# Editing a minibinder against the phosphocarrier protein HPr

The target was the phosphocarrier protein HPr from Bacillota.

Target sequence: MIEKKFVLETEEGLHARPASMLAKATMKYKCNIKLYKGSDKTNVYQPKSILSLMSVGAGKGELLTFVTDGDDEGEAMASIAGLFTSNFKG

Starting binder: SEEEFYELIDEFIELFEEFEAASPEERRELRARLERLLRMLEKMERLYPGFEDPEKMEKLTDVLEKLGEF

Predicted complex (target, then binder):
């Protein structure tokens, strides 16, 4: 199980384009993937679902916590980290 | 119901096809309808979180990506 936090820096927040990139990237992996807003684990979001990602309501500057858990958890987290590092420039 | 969720996704995709073919004037009203459907889909996703149709989810993802470019 890997847990990492990233700051969302896109001007549009976690809207259609960044959400689609994240969903497409995470769909490739078999591990369980969860998303939380900041450190608040009350609501669990599913990064493999674009509908779930868009429902987060995250804007620029939001701290997002990802958890990957499974055999390919490392590769999944690396892909997620790459999107944030590139600021979703694809 | 879960069946209603999938039917609503199909409706969204069909409405987007209409939006894509529409004139700029017509797109304003169609966009408002698409946004209403999207909010309903977001709510239903939270009620039925076990999405088991990856092909339909991939199609929805592609449609939403395209919509974001308009």
């Amino acid at each position: 199980m890997i847990e990492k936090k990233f700051v969302l820096e896109t001007e549009e927040g976690l809207h259609a384009r960044p959400a689609s990139m994240l969903a497409k990237a995470t769909m490739k992996y078999k591990c369980n993937i969860k998303l939380y807003k900041g450190s608040d684990k009350t609501n669990v979001y599913q990064p493999k679902s674009i509908l779930s990602l868009m429902s987060v309501g995250a804007g620029k500057g939001e701290l997002l916590t990802f958890v990957t858990d499974g055999d390919d958890e490392g590769e999944a987290m690396a892909s997620i980290a790459g999107l944030f590092t590139s600021n979703f420039k694809g | 119901s879960e069946e209603e969720f999938y039917e609503l996704i199909d409706e969204f995709i069909e409405l987007f096809e209409e939006f894509e073919a529409a004139s700029p004037e017509e797109r304003r009203e169609l966009r408002a309808r698409l946004e209403r459907l999207l909010r309903m889909l977001e709510k239903m996703e939270r009620l039925y979180p076990g999405f088991e149709d990856p092909e339909k989810m991939e199609k929805l993802t592609d449609v939403l990506e395209k919509l974001g470019e308009f």

Every structure and binding outcome described here was predicted by computation, not measured.

## Step 1: E45W+T61W

E45W+T61W was a large predicted loss for binding. Binder E45, on helix 2, had hydrogen-bonded to target S49 and touched target L51 and S52. Binder T61, on helix 3, had rested against target S20, K24 and I50. The variant could not be placed reliably on the target. Tryptophan may have been too bulky at either site, and the starting design remained the current lead.

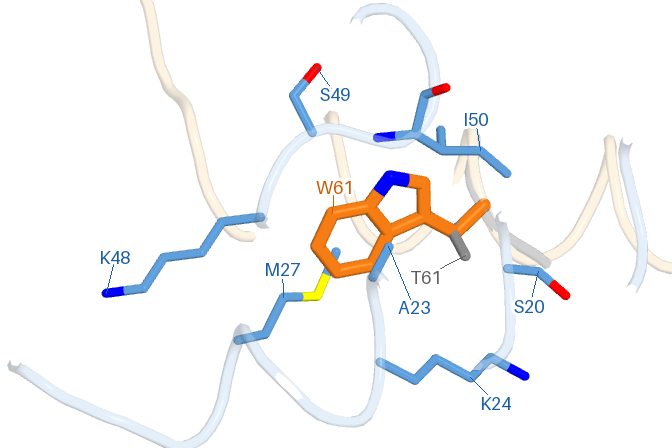
T61W laid onto the earlier pose, with the old side chain gray, the new one orange and target residues, including S20, K24 and I50, blue. Each close-up shows one of several predicted models, with close polar atoms joined by dashes; the text goes by what most predictions agree on, which may be fewer bonds.

## Step 2: F70Y

Under F70Y, interaction with the target was predicted to be essentially unaffected. Neither ring made a lasting target contact from the binder's last position, so the added hydroxyl presumably had nothing to engage. The edit was not kept.

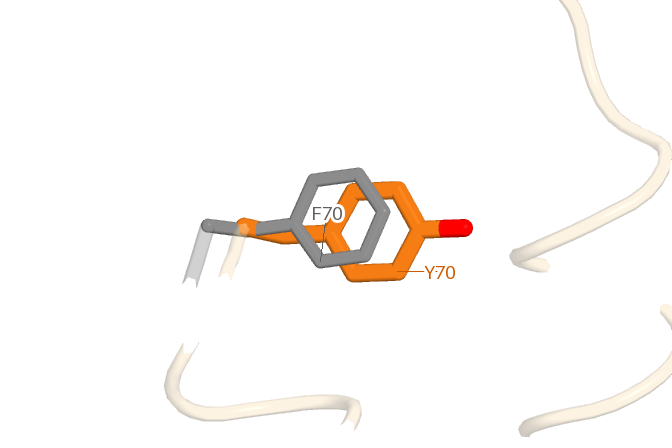
F70Y, with no target residue near enough to draw.

## Step 3: E45A+E65N

Compared with the current lead, E45A+E65N was judged worse in predicted binding. Alanine removed the carboxylate that had bonded to target S49, while neutral asparagine could not reproduce binder E65's salt bridge to target K24. No dependable binding arrangement emerged to show which edit mattered, and both were dropped.

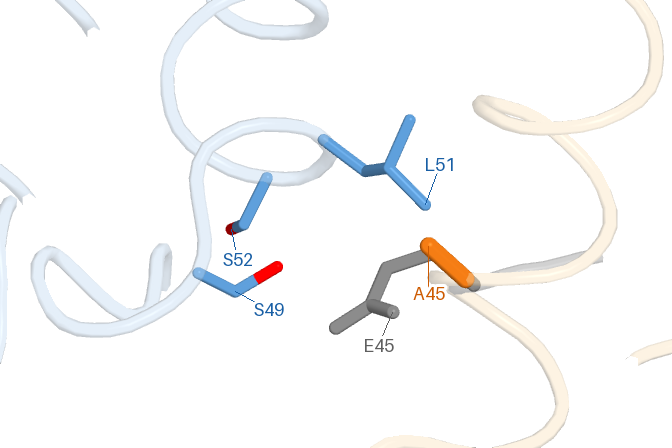
E45A laid onto the earlier pose, beside target S49, L51 and S52.

## Step 4: L64V

Given L64V, the variant was expected to surpass the current lead in binding. Leucine at this helix 3 position had touched target I50; valine kept that contact and added target A16. The shorter, branched side chain probably fitted this hydrophobic patch more neatly. The variant became the current lead.

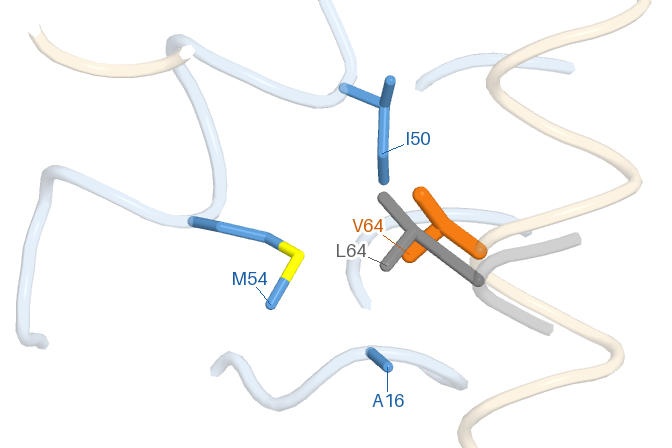
L64V with target A16, I50 and M54.

## Step 5: A22G+E42I

With A22G+E42I, the modelled binder appeared to bind more tightly. Binder position 22, in a loop, made no stable target contact before or after. On helix 2, E42 had lain against target L51 and M54, whereas I42 met target M54 and S55. Replacing a charge with a hydrophobic group beside methionine was a plausible benefit, although neither edit was tested alone. Both were carried forward.

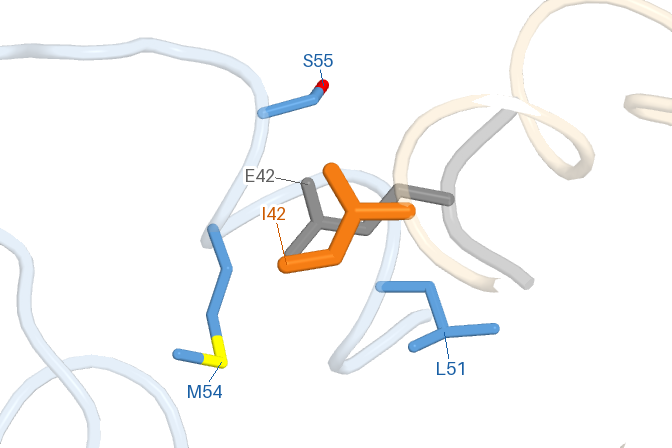
E42I with target L51, M54 and S55.

## Step 6: D62I

With D62I installed, the design was predicted to be a roughly equivalent binder. D62, on binder helix 3, had formed a salt bridge with target K24, while isoleucine found no regular partner. That bridge therefore seemed dispensable. The current lead kept D62.

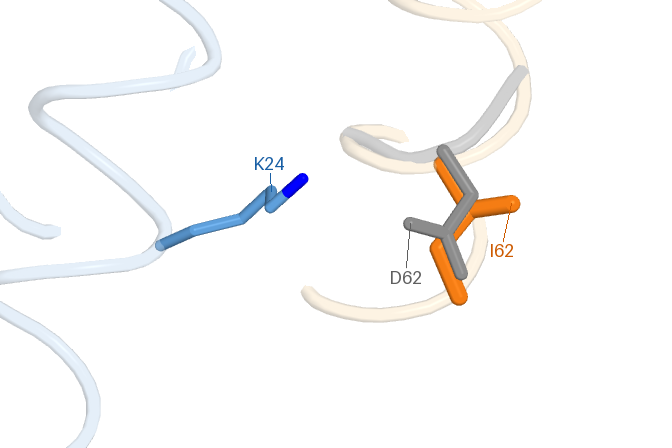
D62I with target K24.

## Step 7: E45R

E45R was a predicted loss for binding. In the current lead, binder E45 touched target L51 and S52. Arginine kept only the first of these and hydrogen-bonded to target S49, as binder E52 now did too. Meanwhile, binder M57 lost target S49 and binder E58 lost target M27. The new hydrogen bonds apparently did not repay the lost packing, and the edit was discarded.

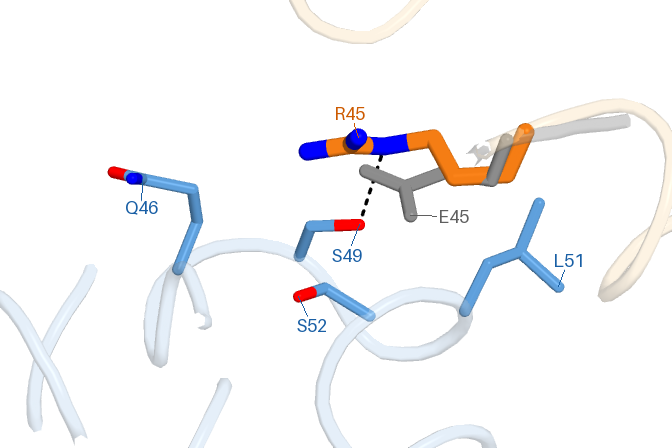
E45R with target Q46, S49, L51 and S52.

## Step 8: I42P

Under I42P, interaction with the target was predicted to be strongly disfavoured. Proline touched target L51 instead of M54 and S55. Binder E45 exchanged its packing against target S52 for hydrogen bonds to that residue's backbone and to target S49, and binder R46 lost target S55. Proline lacks the backbone NH that a helix needs, so it may have distorted helix 2. Binder I42 stayed.

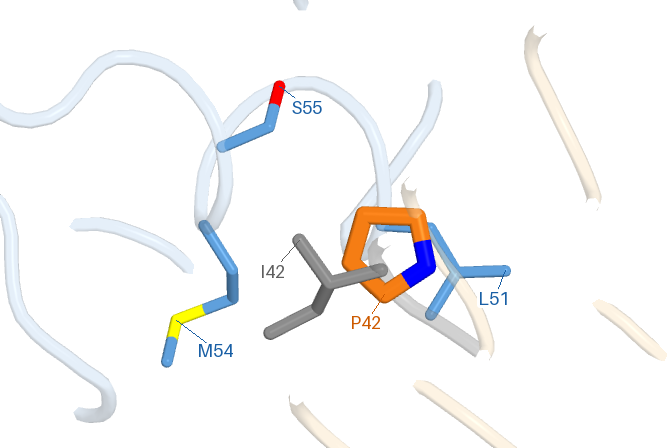
I42P with target L51, M54 and S55.

## Step 9: V64K

Set against the current lead, V64K was judged far worse in computed binding. Valine had nestled against target A16 and I50, but with lysine the binder had no well-defined placement. Burying a long, charged side chain against nonpolar residues was the likely cost. The edit was rejected.

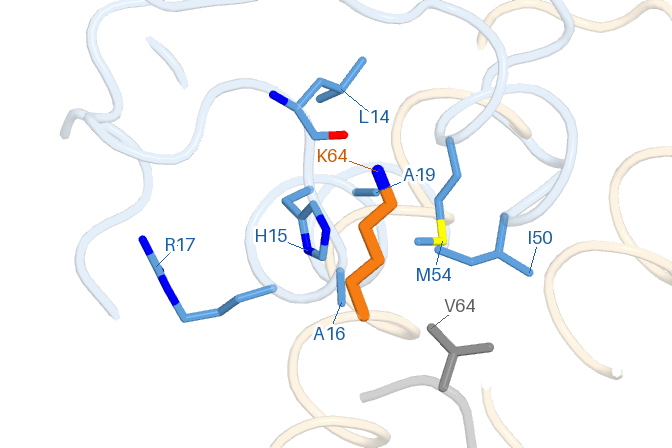
V64K laid onto the earlier pose, near target residues including A16, R17 and I50.

## Step 10: E65R

Given E65R, the variant was expected to roughly equal the current lead in binding. Arginine preserved the contact with target S20 but gave up the salt bridge to target K24. Tolerance of a charge reversal suggested that this bridge contributed little. The edit was not adopted.

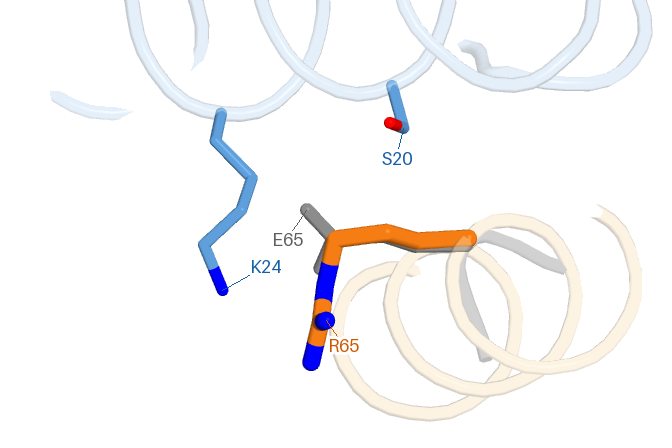
E65R with target S20 and K24.

## Step 11: M57Q+L60R

With M57Q+L60R, the modelled binder appeared to bind far less tightly. On helix 3, M57 had touched target S49, and L60 had lain against target I50 and L51. The variant's position on the target was uncertain. A charge facing two hydrophobic residues was a likely problem, though the glutamine could also have contributed. Neither edit was kept.

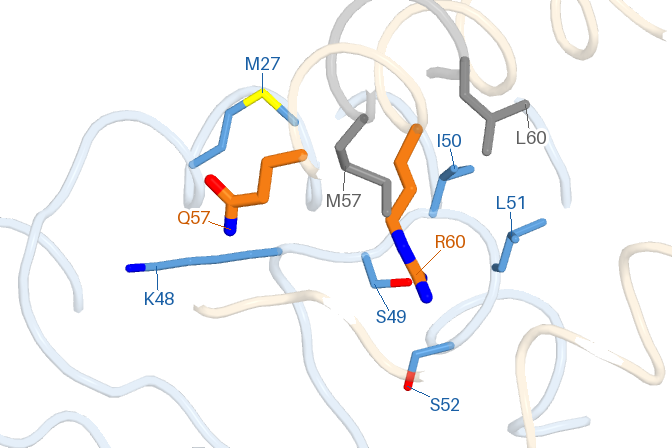
M57Q+L60R laid onto the earlier pose, near target residues including S49, I50 and L51.

## Step 12: E65Q

With E65Q installed, the design was computed to be about as good a binder. Glutamine still touched target S20, and it replaced the salt bridge to target K24 with packing and a hydrogen bond. Binder F51 also gained contact with target K48 and S49. Negative charge again seemed unnecessary here, and the current lead was unchanged.

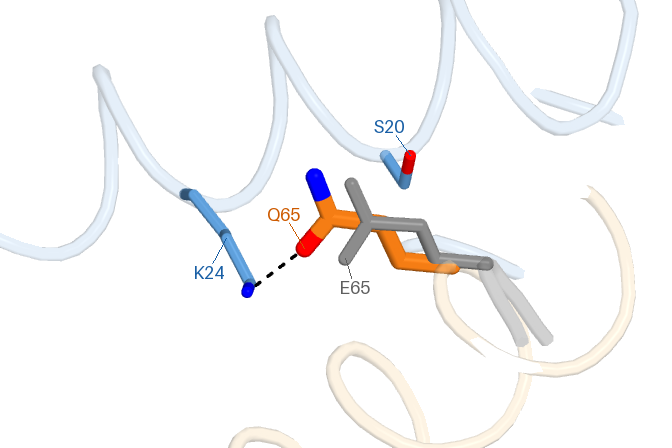
E65Q with target S20 and K24.

## Step 13: E45R+D62G

E45R+D62G was a predicted loss for binding. Binder R45 hydrogen-bonded to target Q46 and S49 and kept target L51, but lost target S52. Glycine removed binder D62's bridge to target K24. Elsewhere, binder E65 settled against target K24 and binder M57 left target S49. E45R alone had already fared worse, so it probably accounted for much of this result. Both edits were dropped.

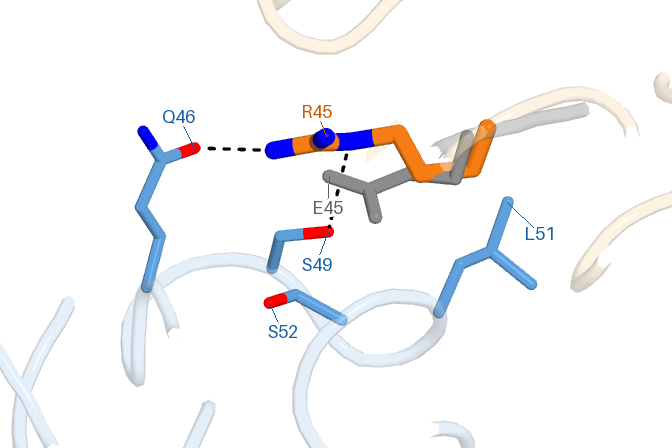
E45R beside target Q46, S49, L51 and S52.

## Step 14: G68A

Under G68A, interaction with the target was predicted to be favoured. Glycine had made no persistent contact, alanine only grazed target A16, and binder D62 lost its bridge to target K24. These contacts hardly explained the gain. Alanine favours helices more than glycine does, so it may have steadied the end of helix 3. This variant became the current lead.

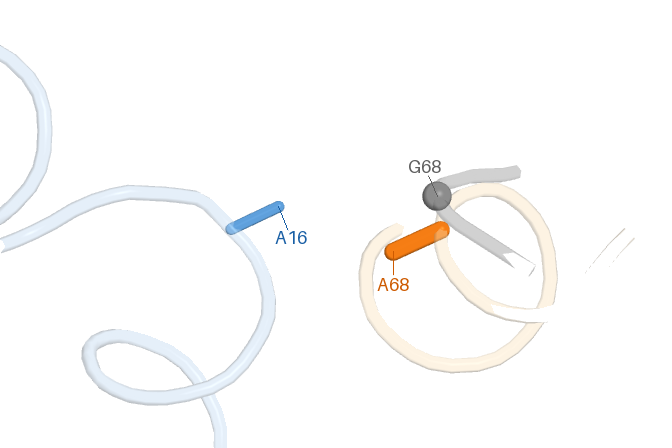
G68A with target A16.

## Step 15: R46H+E65V

Weighed against the current lead, R46H+E65V was judged far worse in predicted binding. R46, on binder helix 2, had leaned on target S55, whereas histidine only brushed target Y45 and S55. Binder V65 kept target S20 but lost the bridge to target K24, which paired with binder D62 again. Losing that bridge had been tolerated before, so the looser histidine contact or valine's poor helix preference seemed likelier causes. Neither edit was retained.

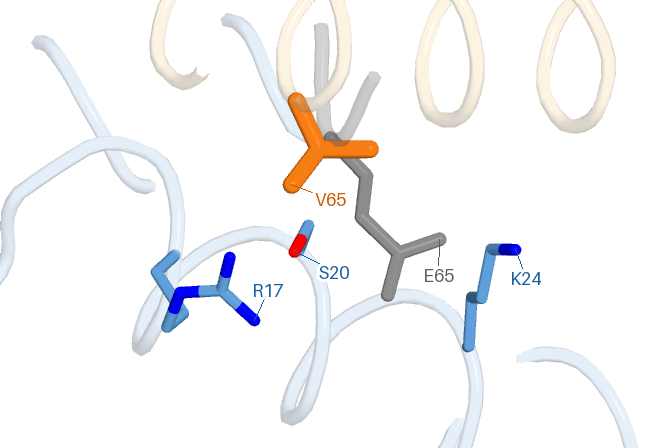
E65V with target R17, S20 and K24.

## Step 16: L41V+E58K

Given L41V+E58K, the variant was expected to fall far short of the current lead in binding. Binder L41 (helix 2) had touched target L51, and binder E58 (helix 3) had touched target M27; neither replacement held a contact. The binder shifted, bringing its E65 against target I50 and its A68 against target A16. Its F5 and E45 both lost target L51, and E45 also lost target S52. Unravelling the packing around target L51 probably did the damage, but either edit could have triggered it. Both were discarded.

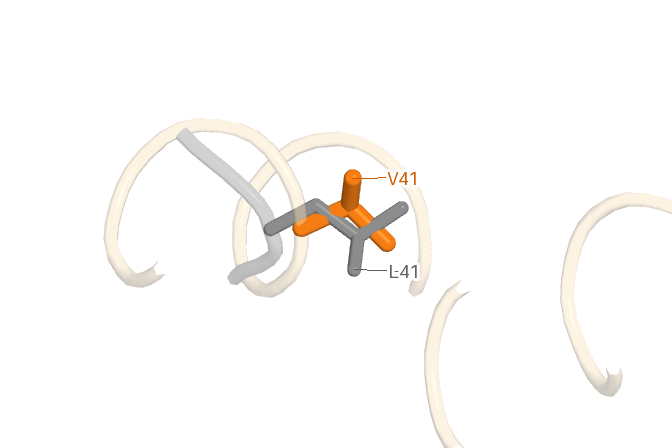
L41V, with the old binder laid onto the new pose and no target residue near enough to draw.

## Step 17: E35D

With E35D, the modelled binder appeared to bind about as tightly. This helix 2 position had no consistent target contact with either residue, and the edit shortened the side chain without changing its charge. It was not kept.

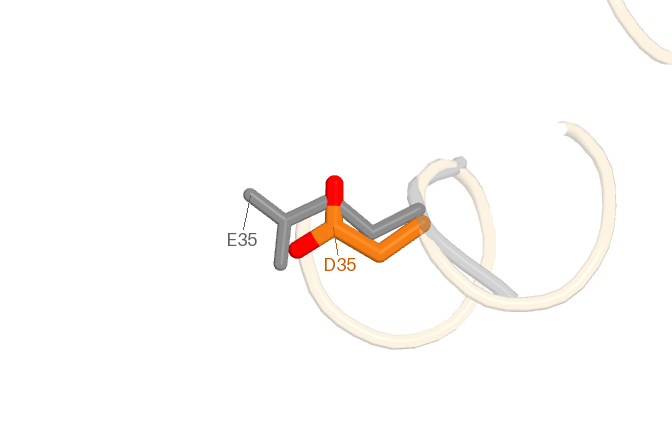
E35D, with no target residue close enough to show.

## The final design

The best design carried A22G+E42I+L64V+G68A. It was predicted to bind far better than the starting design, and its interface was modelled with confidence.

Final binder: SEEEFYELIDEFIELFEEFEAGSPEERRELRARLERLLRMLIKMERLYPGFEDPEKMEKLTDVVEKLAEF

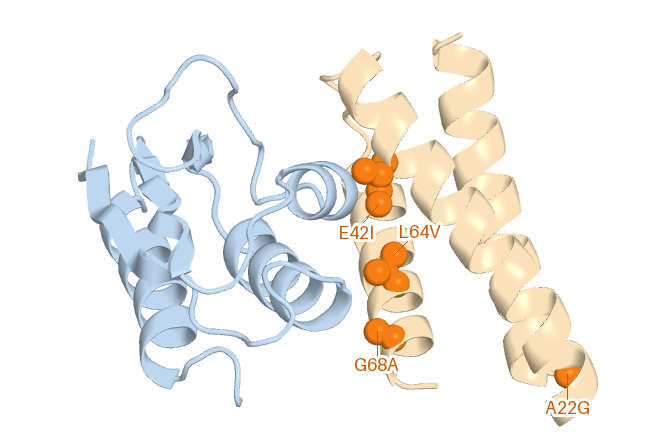
The final complex, with the target pale blue, the binder pale orange and side chains that differ from the start as orange spheres.

## What HPr wanted from a binder

The predictions favoured hydrophobic cover for target A16, I50, L51 and M54. Binder F5, L41 and L60 gathered around target L51, binder L60, T61 and V64 met target I50, and binder L38 and I42 lay against target M54. The clearest preference was at binder position 64, where compact valine, which also reached target A16, beat leucine and far outdid lysine. Support for binder I42 over glutamate came only from a paired edit.

Around this core, the predictions favoured keeping binder E45 beside target L51 and S52, and helix-friendly alanine at binder position 68. Binder R46, M57, E58 and T61 also seemed worth preserving, though they were only edited in pairs. Salt bridges to target K24 appeared individually optional: binder position 62 accepted isoleucine, and position 65 accepted arginine or glutamine.

The predictions argued against lysine at binder position 64, proline at 42 and arginine at 45. Paired edits also cautioned against charge at 60, tryptophan at 45 or 61, and valine at 41 or 65. Overall, they favoured snug nonpolar packing on intact helices over additional polar bonds.